# Tuning a minibinder against restriction endonuclease subunit S

Target, restriction endonuclease subunit S from *Mycoplasmopsis meleagridis* (possibly a single domain): EILDKFSSFSISIQKELRDELNARNKQYKYYLDNIFDTFNLYKSNIKSNKVFEVKLADICKFIRGKRITKKELTKEGYPVVSGGAKYLGYYSNFNREKEQITIAEYGTAGLIQWQEKDFWANDNCLTLEFDEKVLIKKFLYYFLKVKQEKIFESNINSFPQKLNMDFISNLLLKIPSLEKQNKIVDVLDNFESICSS

Starting minibinder, 78 residues: SEAEAFLRAIASSGDGNDSAIDQLVAILSDDDDDDDNEQIAEMFWSQLERLEKSAGSPGRERFVAEAKRRLREALAAS

Modelled complex:
């Protein structure tokens, strides 16, 4: 399905880019080369079933939550995720759907968590946006958990401590096929299940 | 005894436990898809270490030790 999307995209884009190149100057050639580089990686990945390696920031956007005040917290509702390991409290609304990674920007800076419920991401809480047809959320979560201690060690030594955005942005992630990602996630989830019983 | 009950519980869920470790080995042993084996091994090892620190029973400790042993063997064979 993802491969079909890339195939259709590559055929259509290649034709359009060739026409545009014939009509445009050197500035457009730079953009065409970048698109062709992406297209070549896509074709190589399809044909060879090769692992795809990227910097985290090249495939993910870090999205800051929205601040709510202590007065706005409620006794019940959706959990409010901020910079700590525990919820800040609850709120009557949510701005993030369940089953997502959160990264603390401040507080316990760099803390990687998996959110099981719909939640409100506060302003110390980052979430990630990426193409889920290429990368499974839980696979990325487990990858980031491997890096947890190094992320903590990289924190900017300021007051208060802050997530080192350069460090986390430059993490290299090898992305196998979706099928392989699912198999890996299944094993890792199963380890958790066996040990929790 | 508690030890006997525990061993019986492991045997009852043994297919699930063995299946998870067998799947780990199969993933790392795939000759066509080994470019990411270091990253995958780190992911498996990291999860096992987290569970080892939280494990509160001899059976869980034995499961983690066996999974780590099989992981080392799979990496040495590749």
């Amino acid at each position: 399905e993802i491969l079909d999307k890339f195939s259709s995209f590559s055929i259509s884009i290649q034709k359009e880019l060739r026409d545009e190149l014939n009509a445009r100057n050197k500035q457009y050639k730079y953009y065409l080369d970048n698109i062709f580089d992406t297209f070549n990686l896509y074709k190589s990945n399809i044909k060879s079933n090769k692992v795809f390696e990227v910097k985290l920031a090249d495939i993910c956007k870090f999205i800051r939550g929205k601040r709510i005040t202590k007065k706005e917290l409620t006794k019940e509702g959706y959990p409010v995720v901020s910079g700590g390991a525990k919820y800040l409290g609850y709120y009557s609304n949510f701005n993030r759907e369940k089953e997502q990674i959160t990264i603390a920007e401040y507080g316990t800076a760099g803390l990687i968590q998996w959110q099981e419920k719909d939640f409100w991401a506060n302003d110390n809480c980052l979430t990630l946006e990426f193409d889920e047809k290429v990368l499974i959320k839980k696979f990325l979560y487990y990858f980031l958990k491997v890096k947890q201690e190094k992320i903590f060690e990289s924190n900017i030594n300021s007051f208060p401590q802050k997530l080192n955005m350069d460090f986390i942005s430059n993490l290299l992630l090898k992305i196998p096929s979706l099928e392989k990602q699912n198999k890996i996630v299944d094993v890792l989830d199963n380890f958790e299940s066996i040990c929790s019983s | 005894s508690e030890a006997e009950a525990f061993l019986r519980a492991i045997a009852s869920s043994g297919d699930g436990n063995d299946s998870a470790i067998d799947q780990l080995v199969a993933i790392l042993s795939d000759d066509d898809d080994d470019d990411d084996n270091e990253q995958i091994a780190e992911m498996f090892w990291s999860q096992l270490e987290r569970l080892e620190k939280s494990a509160g029973s001899p059976g869980r400790e034995r499961f983690v030790a066996e999974a780590k042993r099989r992981l080392r063997e799979a990496l040495a064979a590749s």

The site is largely helical. One target helix presents Phe139, Tyr142, Phe143 and Val146, while another runs from Lys180 through Ile184, Val187, Leu188 and Phe191 to Cys195. Target Val51 and Lys174 lie at the edge. The binder meets this surface with helices 2, 3 and 4 and adjoining loops.

All structures and binding effects described here are predicted by computation, not measured. Each round changes binder residues in the template, the best design so far, and is judged against it.

## 1. Asn37→Gln and Leu48→Gln

Predicted affinity decreases sharply, and the template is kept. In helix 3, Leu48 rests against target Phe191, whereas Asn37 only grazes target Lys180. The variant cannot be placed reliably, so its contacts are unknown. A polar amide in a hydrophobic contact is the likelier cause, though neither change is tested alone.

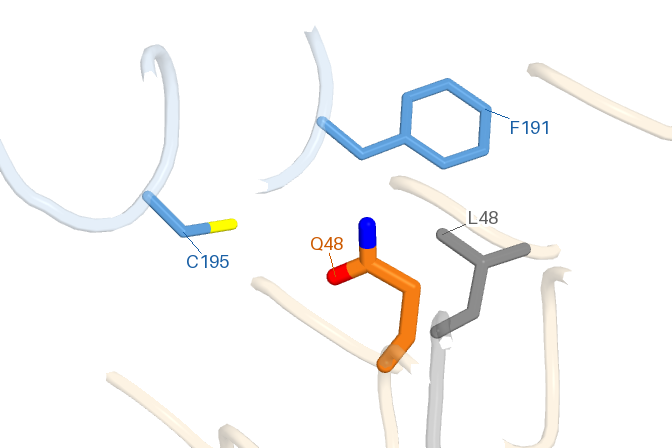
Leu48→Gln near target Phe191 and Cys195, overlaid on the template's pose, with the old side chain gray, the new one orange and target residues blue. Only one of the repeated predictions is pictured each time, with dashes for its possible hydrogen bonds; the description keeps to bonds found in a majority of the models.

## 2. Asp35→Glu and Glu38→Ala

This pair comes out ahead in the prediction and enters the template. Glu35, in helix 3, preserves the aspartate's contact with target Val51 and backbone hydrogen bond to target Lys174. Position 38 has no lasting contact either way, and binder Phe44 loses touch with target Ile184. The contacts do not explain the gain, although both new residues generally suit helices better.

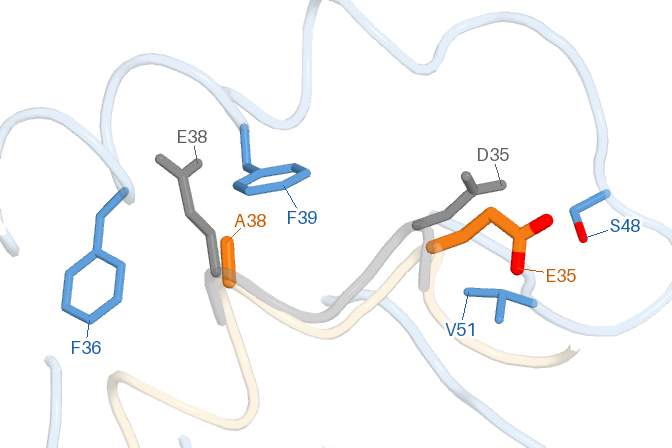
Asp35→Glu and Glu38→Ala with target Phe36, Phe39, Ser48 and Val51, the old binder overlaid on the new pose.

## 3. Ile27→Ala, Ala41→Ser, Glu49→Lys and Arg72→Met

The set is predicted to be severely damaging and is discarded. No dependable pose emerges. Of the original residues, only Ile27 in helix 2 steadily touches the target, at Lys183 and Ile184. Alanine is probably too short to fill that space, but the other changes could also disturb the binder's fold.

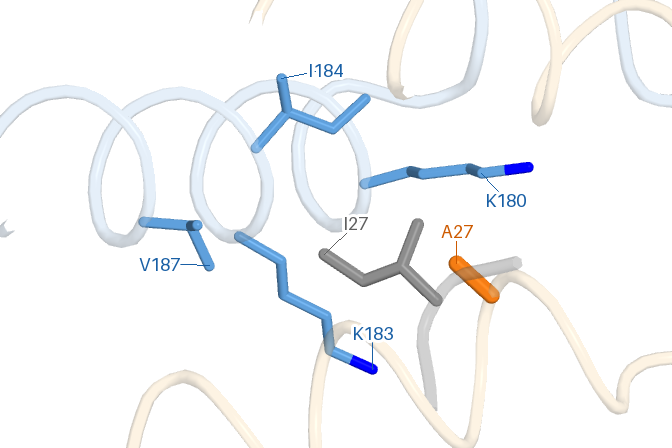
Ile27→Ala near target Lys180, Lys183, Ile184 and Val187, overlaid on the template's pose.

## 4. Arg60→Lys and Leu75→Val

The modelled interaction gets stronger, and both helix 4 changes are retained. Arg60 lies against target Cys195 and hydrogen-bonds to its backbone. Lys60 does the same and also bonds to the backbone of target Ser197, suggesting that its ammonium group suits the exposed carbonyls at this helix end. Position 75 stays off the interface, while binder Phe44 regains target Ile184.

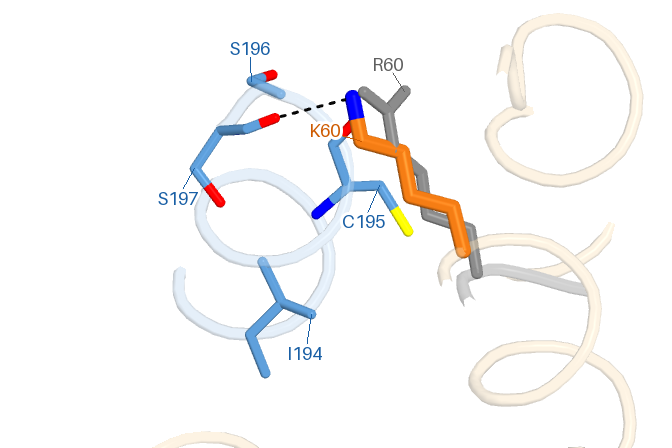
Arg60→Lys beside target Ile194, Cys195, Ser196 and Ser197.

## 5. Gln39→Leu and Ser46→Arg

The variant falls far behind in the prediction and is dropped. Gln39, in helix 3, touches target Phe143 and Lys174 and hydrogen-bonds to the latter's backbone. Leucine cannot make that bond and keeps only Phe143. Arg46 contacts target Val146, as serine did, and binder Asp33 separates from target Lys180. Lost polar anchoring plausibly accounts for the decline.

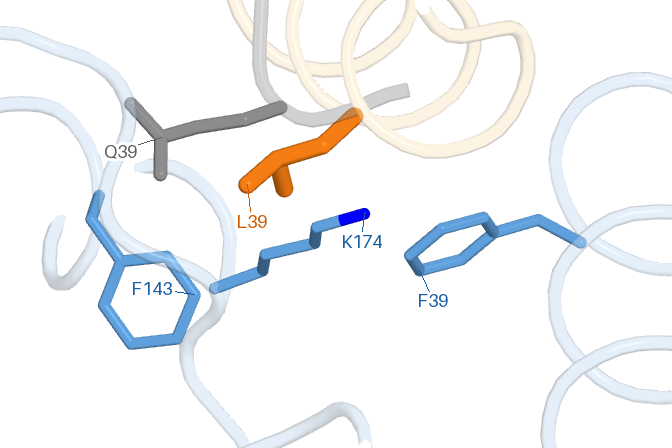
Gln39→Leu with target Phe39, Phe143 and Lys174, the old binder overlaid on the new pose.

## 6. Gln39→Asp and Gln47→Phe

A large decrease in predicted affinity leaves the template unchanged. Asp39 forms a salt bridge with target Lys174 but gives up the backbone bond and target Phe143. Further along helix 3, Phe47 spreads across target Tyr142, Leu188, Phe191 and Glu192, forfeiting glutamine's bond to the Leu188 backbone. Binder Glu35 also loses its contacts. Both replacements at position 39 remove the same hydrogen bond, which suggests it matters, although neither is isolated.

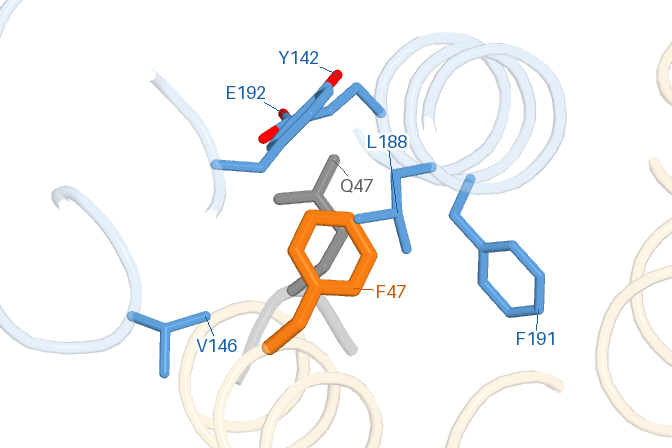
Gln47→Phe among target Tyr142, Val146, Leu188, Phe191 and Glu192.

## 7. Leu24→Met and Phe63→Tyr

These changes are predicted to be advantageous and are carried forward. Met24, in helix 2, sits against target Phe191 as leucine did. Tyr63, in helix 4, retains target Phe191 and Ile194 but loses Cys195, and binder Asn17 leaves Ile194. With no contact added, the reason is unclear; flexible methionine may fit the aromatic ring better.

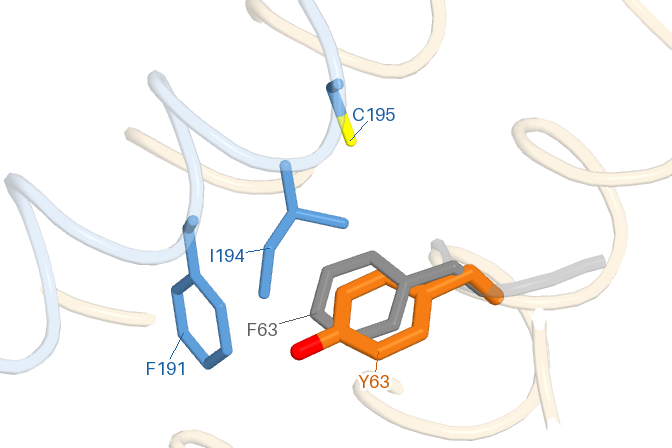
Phe63→Tyr beside target Phe191, Ile194 and Cys195.

## 8. Ser46→Asp and Leu51→Asn

Predicted affinity is essentially unchanged, so the template stands. In helix 3, Asp46 still touches target Val146. Asn51 keeps target Cys195 but trades leucine's packing against Phe191 and Glu192 for a hydrogen bond to the Phe191 backbone. Binder Gln47 loses its bond to target Leu188, while Arg50 gains one to the target Lys145 backbone. Gains and losses may cancel.

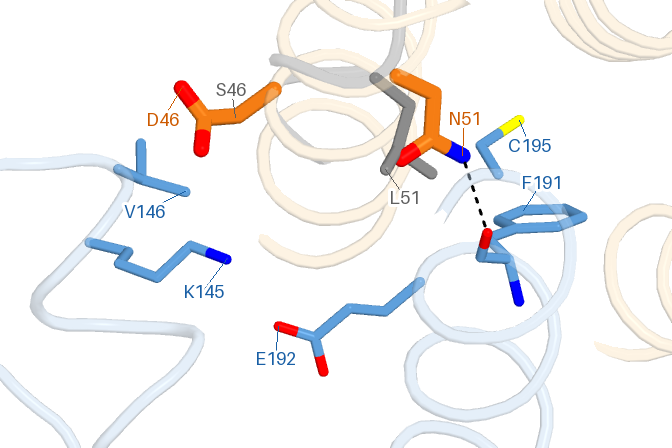
Leu51→Asn and Ser46→Asp with target Lys145, Val146, Phe191, Glu192 and Cys195.

## 9. Ile27→Val and Met43→Phe

The modelled interaction gets weaker, and the pair is set aside. Met43, in helix 3, nestles among target Phe139, Tyr142, Phe143 and Val146. Phenylalanine keeps the aromatic neighbours but exchanges Val146 for Ile184. The shorter Val27 loses target Ile184, though its backbone bonds to Lys180. The pose shifts, breaking the hydrogen bonds from binder Glu35 and Gln39 to target Lys174. A rigid ring may fit this pocket less readily than methionine.

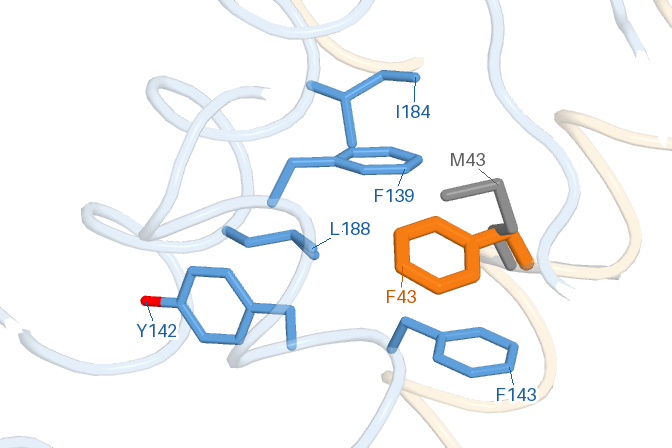
Met43→Phe with target Phe139, Tyr142, Phe143, Ile184 and Leu188, the old binder overlaid on the new pose.

## 10. Gln23→Glu and Tyr63→Phe

The pair is predicted to be tolerated, without a gain, and is not adopted. In helix 2, Gln23 only brushes target Val187 and Asn190, whereas Glu23 settles against Val187. Phe63 recovers target Cys195, and binder Asn17 returns to target Ile194. The tyrosine hydroxyl appears dispensable, hinting that Met24 contributes to the gain in round 7.

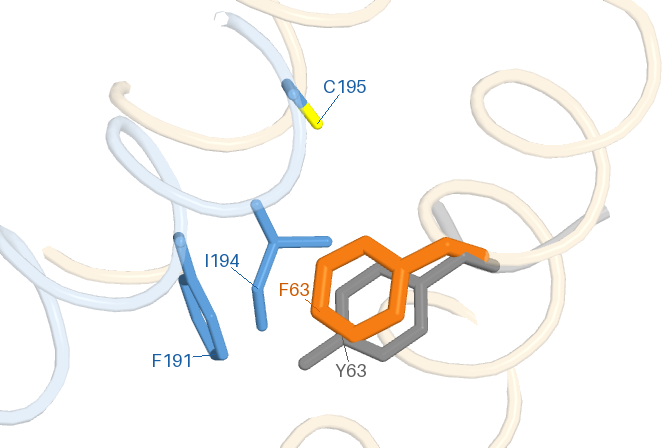
Tyr63→Phe beside target Phe191, Ile194 and Cys195.

## 11. Ala20→Thr and Gln23→Glu

This variant draws level in the prediction, and the template remains. In helix 2, Ala20 touches only target Phe191, while the larger threonine also reaches Val187 and Asn190. Glu23 again meets Val187, but binder Gln47 slips off Phe191. The extra coverage brings no evident benefit.

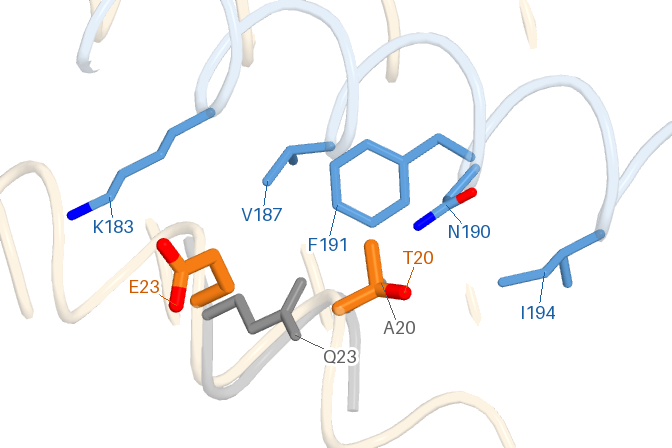
Ala20→Thr and Gln23→Glu with target Lys183, Val187, Asn190, Phe191 and Ile194, the old binder overlaid on the new pose.

## 12. Ile40→Thr and Met43→His

The modelled interaction becomes much weaker, and neither change is kept. Thr40, in helix 3, preserves isoleucine's contacts with target Lys180 and Ile184 and adds a hydrogen bond to Lys180. His43 retains only target Phe139 from methionine's pocket, and binder Gln39 loses target Phe143. A polar ring probably suits this hydrophobic cluster poorly. Together with round 9, this suggests that position 43 needs both flexibility and hydrophobicity.

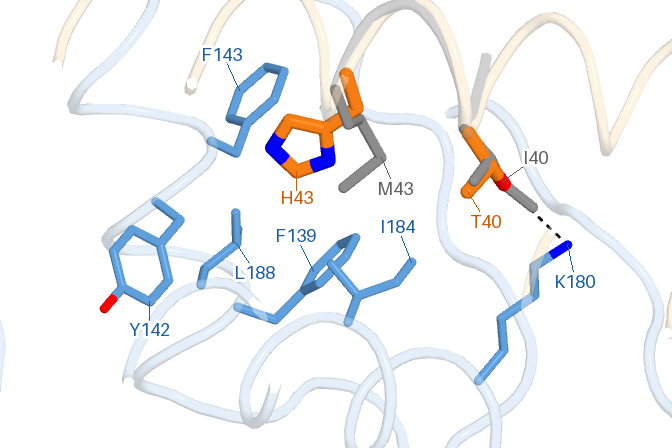
Met43→His and Ile40→Thr with target Phe139, Tyr142, Phe143, Lys180, Ile184 and Leu188, the old binder overlaid on the new pose.

## 13. Ala20→Thr, Gln23→Glu, Asp30→Glu and Asp36→Leu

Predicted affinity increases, and all four changes join the template. Thr20 and Glu23 repeat their contacts from round 11, where they make little difference, so the other two changes are the likelier source. In helix 2, Asp30 has no stable partner, but the longer Glu30 forms salt bridges with target Lys180 and Lys183.

In helix 3, Leu36 surrenders aspartate's salt bridge to Lys180, keeps target Val51 and Lys174, and adds Pro176, a patch suited to a nonpolar side chain. Binder Asp31 and Asp33 now pair with target Lys180 and Lys174, respectively.

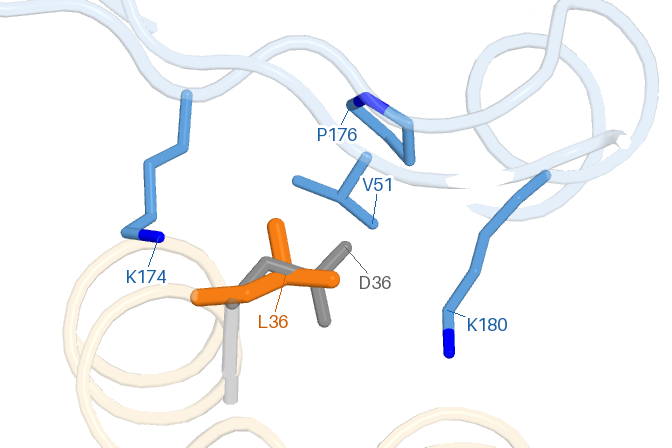
Asp36→Leu among target Val51, Lys174, Pro176 and Lys180.

## 14. Leu36→Gln and Lys60→Phe

The changes are predicted to be damaging and are rejected. Gln36 keeps target Val51 and Pro176 but loses Lys174, as does binder Asp33. Phe60 cannot reproduce lysine's hydrogen bonds to the target Cys195 and Ser197 backbone, and only skims Ile194 and Cys195. Either loss could explain the decline.

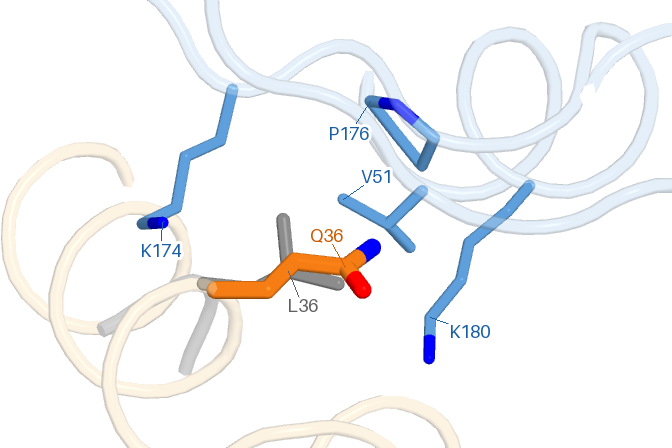
Leu36→Gln among target Val51, Lys174, Pro176 and Lys180.

## 15. Gln47→Asn and Val64→Thr

Predicted affinity holds about steady, and the template stays. The shorter Asn47 still touches target Leu188 but hydrogen-bonds to Glu192 instead of the Leu188 backbone. Binder Met43 loses Leu188. Position 64, in helix 4, remains at the fringe of target Cys195. An amide at position 47 seems able to switch partners at little cost.

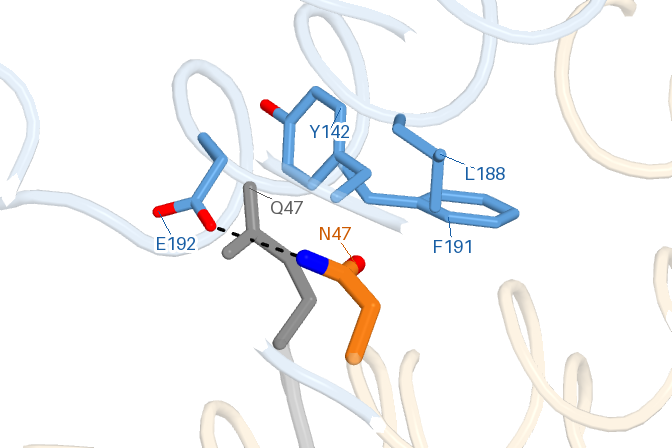
Gln47→Asn among target Tyr142, Leu188, Phe191 and Glu192.

## Final design and what the target favors

The best design combines rounds 2, 4, 7 and 13: SEAEAFLRAIASSGDGNDSTIDEMVAILSEDDDDELNAQIAEMFWSQLERLEKSAGSPGKERYVAEAKRRLREAVAAS

It comes out far ahead of the start in the prediction, with a confidently modelled interface.

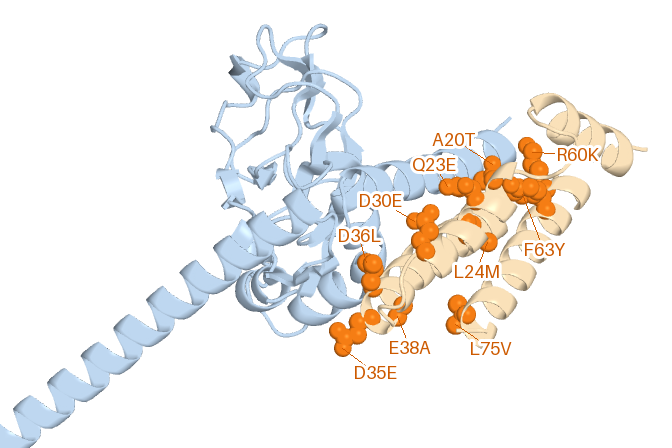
The final complex, with the target pale blue, the binder pale orange and side chains that differ from the start as orange spheres.

Because changes come in groups, individual preferences are inferences. The predictions favor a hydrophobic centre, with flexible Met43 in the target's aromatic pocket and Ile27, Ile40 and Phe44 over target Ile184. Binder Met24, Leu48 and an aromatic residue at 63 surround target Phe191, and Leu36 covers target Val51 and Pro176.

Around this centre, they favor hydrogen-bond donors: Gln39 for the target Lys174 backbone, Lys60 for the helix end at target Cys195, and an amide at 47. Acidic residues at binder positions 30, 31, 33 and 35 complement target Lys174, Lys180 and Lys183. Binder positions 20, 23, 46, 51 and 64 appear more forgiving.

The predictions argue against shortening Ile27, making position 48 polar, placing a ring at 43, or removing the donors at 39 and 60.